The site on the lasso peptide biosynthesis B2 protein from Nitrospiraceae poses a problem of mixed chemistry. Its strands and neighboring helices present hydrophobic side chains among serine, glutamine and arginine, so a binder has to cover the greasy surface without leaving polar groups buried and unpaired. The structures here are modeled, and every verdict on binding is a prediction from an interface score, not a measurement.

Target: MMQNTLHRLTELSRIDWVLLPQLALASYALRIAVRMMSLPQLTRLLVSVSASPAFSVLPFPHSRCTAPKLITLAEKVVRILHRRNCCLTRSLLIFWLLKTRRESAQLLIGVSMHAAVFESHAWIMHNGEVVADSPGLVRRFISLQSF

Starting minibinder: MDFKDLARLFLFMFPHLLEYLKEHSDIFSGRTVRELKEVRKEFIRAVAKGFEKVADSSDEEERKEIEERMKNLLIEQFSESQDFILKIIVSYLS

Predicted structure:
């Protein structure tokens, strides 16, 4: 068990070790922010922060990673730190990362009645594709709002 | 998704959101519950109006055109309450 964990840690690059604490802090900030402001306000804030010369360097040094790598790290951070699949936090984190990278990102909130079970979900579309989520699952949801 | 499917989705969504609000009365007031009930009432009225117009249609082509228009009106009805419903769903997802 301990040897398996150490092996996984040695697979992380030096840049990953710099990025991970920043992604962790951002994920916690987003969980707090969701409770403090409306989602439209938060998404506008994230766009503004991502456009700012002072803040667009964060998470430093994201320019040395590909966008797919950043998305993968973000997904893993949220999954590990929050102990459940927190789809809204994951989607907000990826939304911010893609906007900071000047790439397309559309945040969606949807609902579903599948097999008589009500569900809600949040996901990201990037270049017409679902990222860090199951496309099959996402197709069951009707979008109520997009950002 | 056609008008009937969309109507079913929205109308079944409201009981689940109402139960969520009652379970989280520490976050949401009785005023929020009453407001969601009023929103639901407006959706029931829109759905009922839609089925009435579909029932009055004379042929299959007219019925399909009417159903598409009623689907769009139901979506428009949702947009009037969108921010309110979204706040509840965001809490549910958090």
């Amino acid at each position: 068990m301990m040897q398996n964990t150490l092996h996984r840690l040695t697979e992380l690059s030096r840049i990953d070790w710099v990025l991970l604490p920043q992604l962790a802090l951002a994920s916690y900030a987003l969980r707090i922010a969701v409770r403090m402001m409306s989602l439209p306000q938060l998404t506008r804030l994230l766009v503004s922060v991502s456009a700012s010369p002072a803040f667009s360097v964060l998470p430093f040094p994201h320019s040395r990673c590909t966008a797919p790598k950043l998305i993968t790290l973000a997904e893993k951070v949220v999954r590990i730190l929050h102990r459940r699949n927190c789809c809204l936090t994951r989607s907000l984190l990826i939304f911010w990362l893609l906007k900071t990278r000047r790439e397309s990102a559309q945040l969606l909130i949807g609902v579903s009645m599948h097999a008589a079970v009500f569900e809600s979900h949040a996901w990201i579309m990037h270049n017409g594709e679902v990222v860090a989520d199951s496309p099959g699952l996402v197709r069951r949801f009707i979008s109520l709002q997009s950002f | 998704m056609d008008f009937k499917d969309l109507a079913r989705l929205f109308l079944f969504m409201f009981p689940h959101l109402l139960e969520y609000l009652k379970e989280h009365s520490d976050i949401f007031s009785g005023r929020t519950v009453r407001e969601l009930k009023e929103v639901r009432k407006e959706f029931i009225r829109a759905v009922a109006k839609g089925f009435e117009k579909v029932a009055d249609s004379s042929d299959e082509e007219e019925r399909k055109e009417i159903e598409e228009r009623m689907k769009n009106l139901l979506i428009e009805q949702f947009s009037e309450s969108q921010d309110f419903i979204l706040k509840i769903i965001v809490s549910y997802l958090s």

The binder works mainly through two helices. On helix 1, L9 lies against target V111, S112, M113 and I142, while F12, M13 and H16 together cover target M113 and F118. On helix 3, F78, Q82 and L86 meet the target around L144 and Q145, and L93 sits among target L88, I109, S120 and H121. This is the first template, meaning the best design so far, from which the next is made. Replacements always refer to the binder.

## Design 1

F78W/V90I/L93W is far inferior to the template by the score. The model cannot place the binder reliably, so there are no new contacts to read. All three replacements enlarge helix 3 side chains that already touch the target, which suggests crowding.

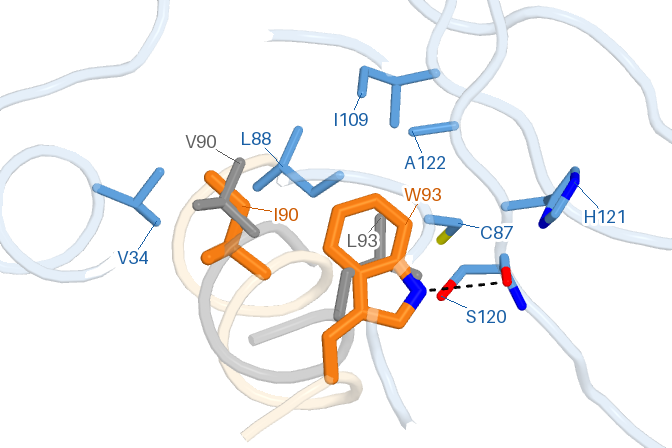
L93W and V90I are shown with old side chains in gray, new ones in orange and target residues, including V34, L88 and I109, in blue. Dashes in these pictures mark polar contacts in a single prediction; some don't hold up in repeat predictions, and the text doesn't count them.

## Design 2

L9N/H16V/F78Y/S94E also scores as far inferior, with no dependable binding mode. Asparagine puts an amide where leucine meets target V111 and I142, and burying it may be costly, though the other replacements could share the blame.

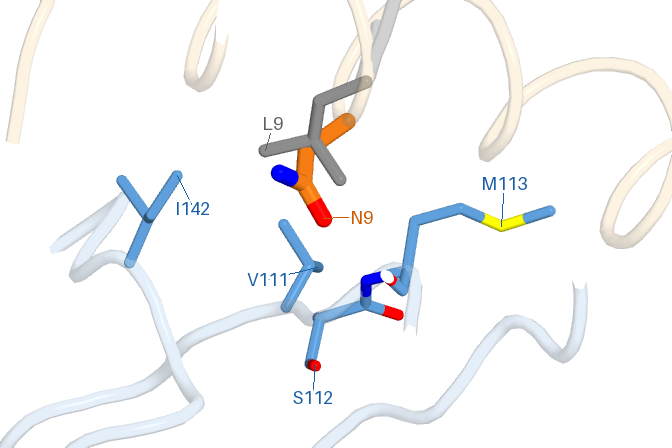
L9N is shown beside target V111, S112, M113 and I142.

## Design 3

By the score, H16L/F78V/L86S/V90L is greatly inferior, and its placement is uncertain. In the template, F78 rests on target L144, and L86 on target I109 and Q145. Valine and serine probably fall short of those surfaces.

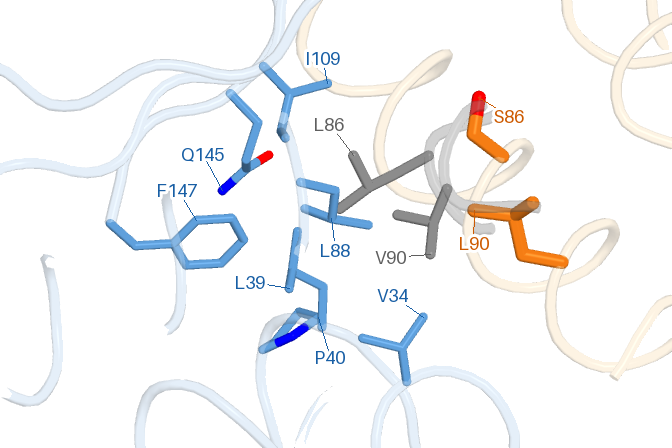
L86S and V90L, laid onto the template's pose, appear near target L39, I109 and Q145.

## Design 4

F12A/S57A/L73I/L93M is inferior by the score. A12 still touches target M113, M93 keeps leucine's neighbors, and binder positions 57 and 73 make no lasting contact before or after. Elsewhere, F10 loses target L144 and Y92 loses target S120. The binder may sit a little differently, but no single replacement can be held responsible.

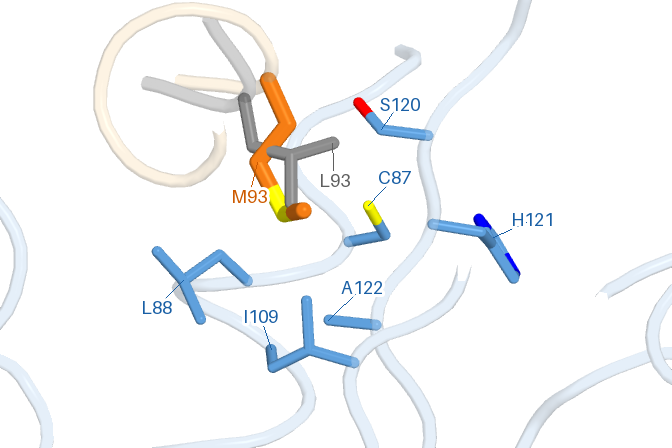
L93M is shown among target L88, I109, S120 and H121.

## Design 5

F12W/F78V/Y92P gives a far inferior score and no trustworthy complex. Proline removes the ring that lies on target F118 and S120, and, lacking a backbone NH, may distort the end of helix 3 just before L93. The size changes at binder positions 12 and 78 may add to that.

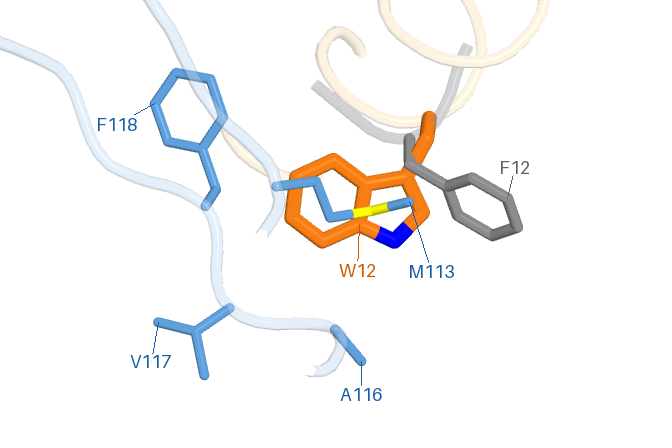
F12W is shown next to target M113 and F118.

## Design 6

With L9Y/M13I/I89H, the design is much inferior by the score. Where I89 only grazes the target, H89 packs against its V111, F118, S120 and L144 and hydrogen-bonds to S120. But Y9 trades target S112, M113 and I142 for L144, and I13 leaves target F118 for V111 and M113. Binder D5 and R8 now reach the target too, so helix 1 seems to have shifted. New contacts need not add up to a better fit.

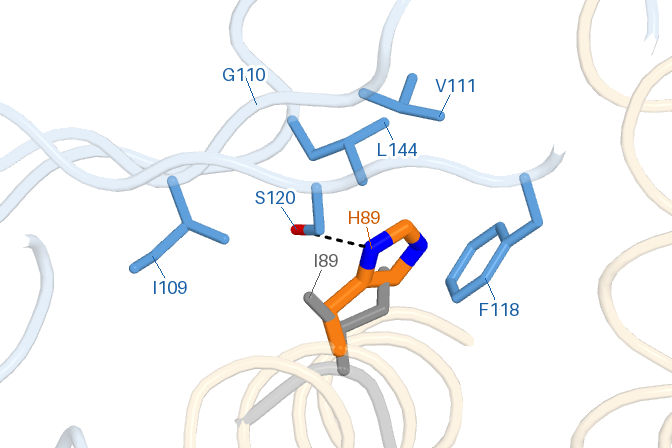
I89H is shown with target V111, F118, S120 and L144.

## Design 7

The score rates L9R/F12M/F78W/L93F far inferior, and the model finds no convincing arrangement. Arginine brings a charge to the largely hydrophobic surroundings of L9, while a rigid phenyl ring may not fit where L93 meets target L88 and I109.

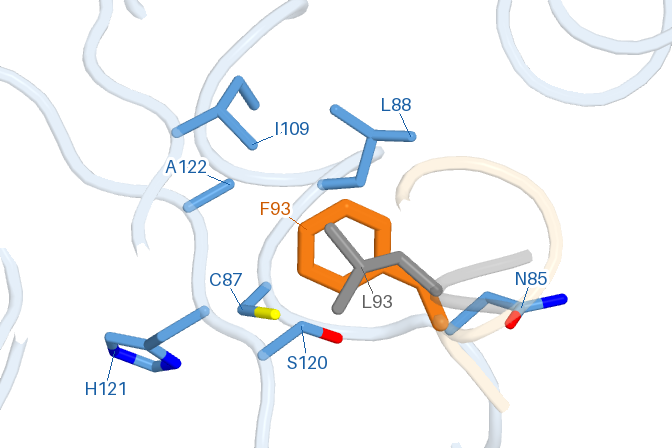
L93F is shown against target L88, I109, S120 and H121.

## Design 8

L9M/F12G/H16Y/L93T comes out inferior by the score. Y16 keeps target F118, adds M113 and hydrogen-bonds to the backbone of target A116. Against that, M9 loses target S112, and G12 hardly reaches target M113. T93 gains a hydrogen bond to target S120 but gives up L88 and I109. The new polar bonds apparently do not repay the lost packing.

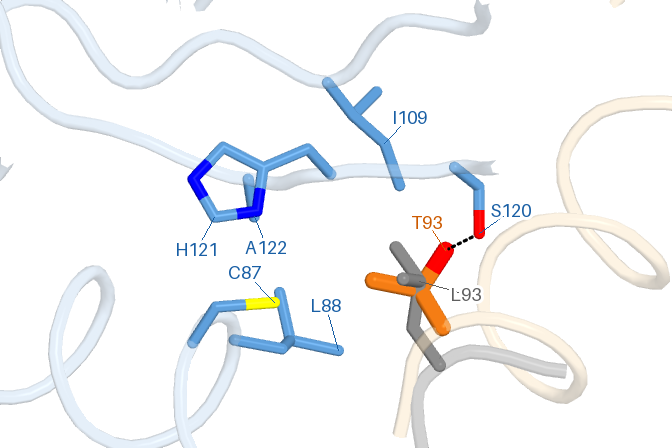
L93T is shown near target L88, I109, S120 and H121.

## Design 9

L9Y/F10I/Q82Y/V90I is inferior by a wide margin, with no settled pose. Q82Y removes the amide of a residue that hydrogen-bonds to target Q145 and the backbone of target L144. Tyrosine at binder position 9, which accompanies the rearrangement in design 6, is another suspect.

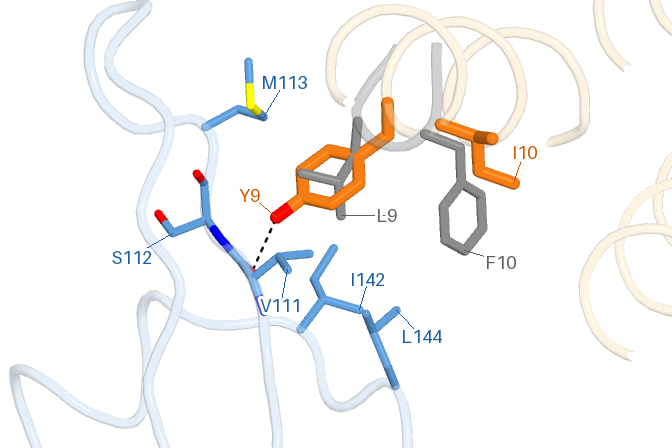
L9Y and F10I are shown with target V111, M113, I142 and L144.

## Design 10

Q82R/I89L/V90A/S94N is superior by the score and becomes the template. Where S94 only brushes the target, N94 packs against target V34 and makes hydrogen bonds with target R31 that involve each residue's backbone. L89 turns a glancing contact into packing on target V111, and the smaller A90 still reaches target L39. R82 keeps the hydrogen bond to target Q145 but loses the one to the L144 backbone, and Y92 lets go of target F118.

A better anchored C terminus and a closer fit of helix 3 plausibly outweigh those losses, although the four replacements cannot be credited separately.

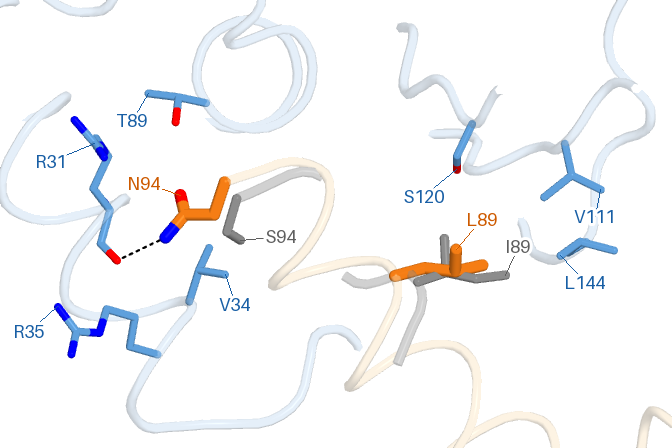
S94N and I89L are shown with target R31, V34 and V111.

## Design 11

Against the new template, M13A/F78I/L89V is inferior by the score. A13 still touches target F118, which binder L17 and Y92 now also reach, but I78 only skims target L144 and V89 loses target V111. Both are shorter, beta-branched side chains, which probably reach less far and suit a helix less well.

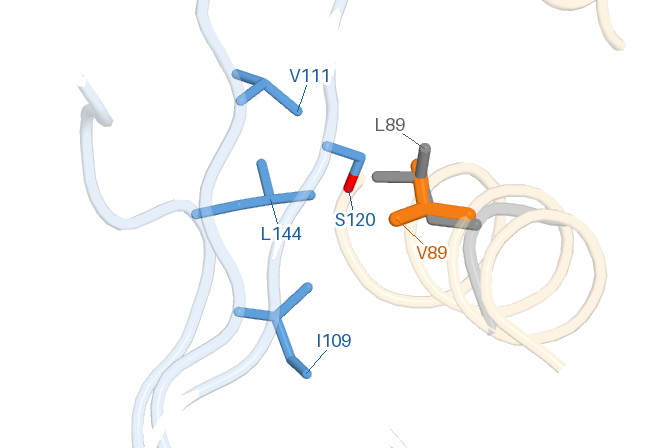
L89V is shown among target I109, V111, S120 and L144.

## Design 12

F12A/H16E/I27L earns a superior score, and all three replacements pass into the template. A12 and E16 keep their predecessors' contacts with target M113 and F118, respectively, and binder position 27 still just grazes target R35. The one gain is that L9 now also reaches target F118.

Removing the phenyl ring may let helix 1 settle closer, but the contacts explain the result only partly. F12A also appears in the inferior design 4, so its own contribution is unresolved.

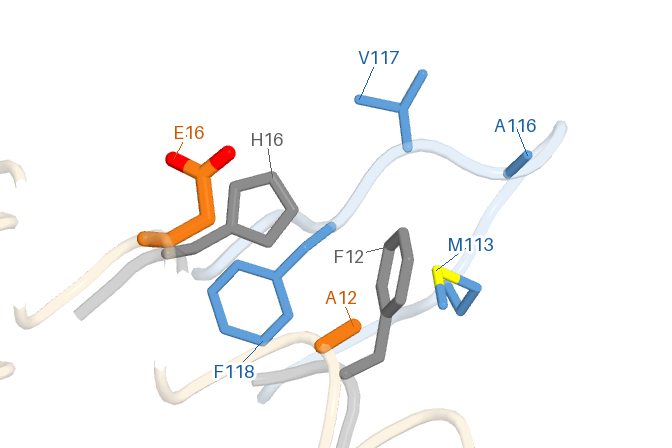
F12A and H16E are shown beside target M113, A116, V117 and F118.

## Design 13

L9P/E16L/L27I/R82L is far inferior to this template by the score. Of leucine's broad set of target contacts, P9 keeps only I142, and A12 loses target M113, consistent with proline disturbing helix 1. L82 touches target Q145, but its side chain cannot hydrogen-bond. L16 stays on target F118, while I27 loses the faint contact with target R35.

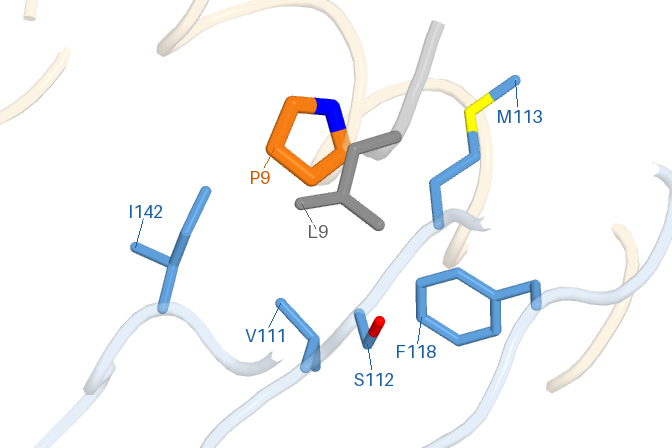
L9P is shown with target V111, S112, M113, F118 and I142.

## Design 14

For L9F/A12M/R82N/L86K the score is again far inferior, and the binder has no reliable position. Lysine brings a charge next to target I109, asparagine may be too short to reach target Q145, and the added bulk on helix 1 could crowd target M113.

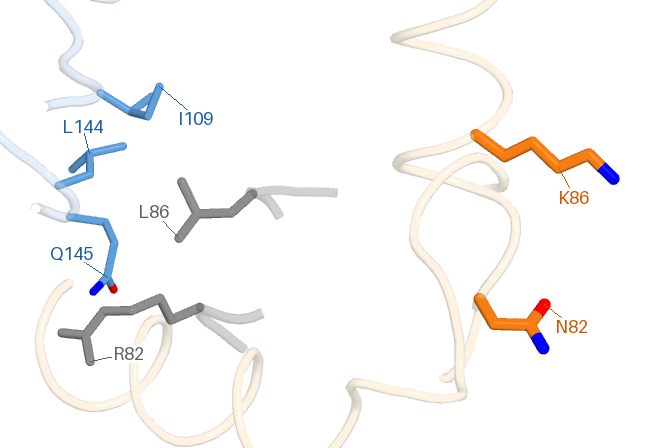
L86K and R82N, superimposed on the template's pose, appear with target I109, L144 and Q145.

## Design 15

F78I/L86Q/Y92H/N94Y proves greatly inferior by the score, leaving no credible pose to inspect. Isoleucine at binder position 78 makes little contact in design 11, glutamine is a polar partner for target I109, and tyrosine may not fit where N94 meets target R31 and V34. Any of these could contribute.

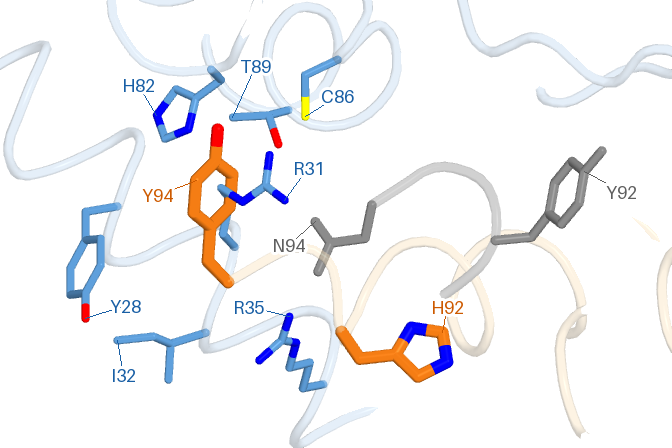
N94Y and Y92H, laid onto the template's pose, appear with target R31, R35 and C86.

## What the target asks of a binder

The best overall is design 12, which carries F12A/H16E/I27L/Q82R/I89L/V90A/S94N. It is far superior to the starting design by the score, and its interface is predicted with confidence.

Final sequence: MDFKDLARLFLAMFPELLEYLKEHSDLFSGRTVRELKEVRKEFIRAVAKGFEKVADSSDEEERKEIEERMKNLLIEQFSESRDFILKILASYLN

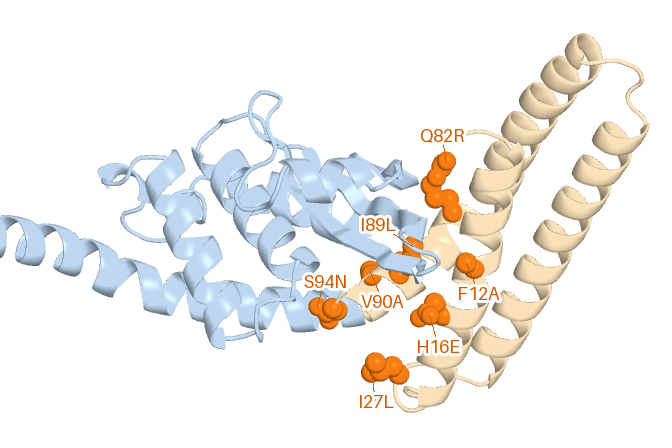
The final complex is shown with the target in pale blue, the binder in pale orange and side chains that differ from the start as orange spheres.

Every design changes several residues, so preferences at single positions are inferences. The predictions favor an interface built on binder leucines: L9 over target V111, M113, F118 and I142, L86 on target I109, L89 on target V111, and L93 against target L88, I109, S120 and H121. Binder F10 and F78 cover target L144, M13 covers target F118, and Y92 lies on target S120.

Around that core, alanine suffices at binder positions 12 and 90, and glutamate is accommodated at 16. The favored polar contacts come from a long hydrogen-bonding side chain at binder position 82, facing target Q145, and asparagine at 94, beside target R31.

The predictions disfavor designs with aromatic rings in place of binder L9 or L93, polar or charged residues at 9 or 86, replacements of F78, or proline in either contact helix. Overall they favor keeping the hydrophobic core closely fitted and adding hydrogen bonds at its edge, where they need not displace that packing.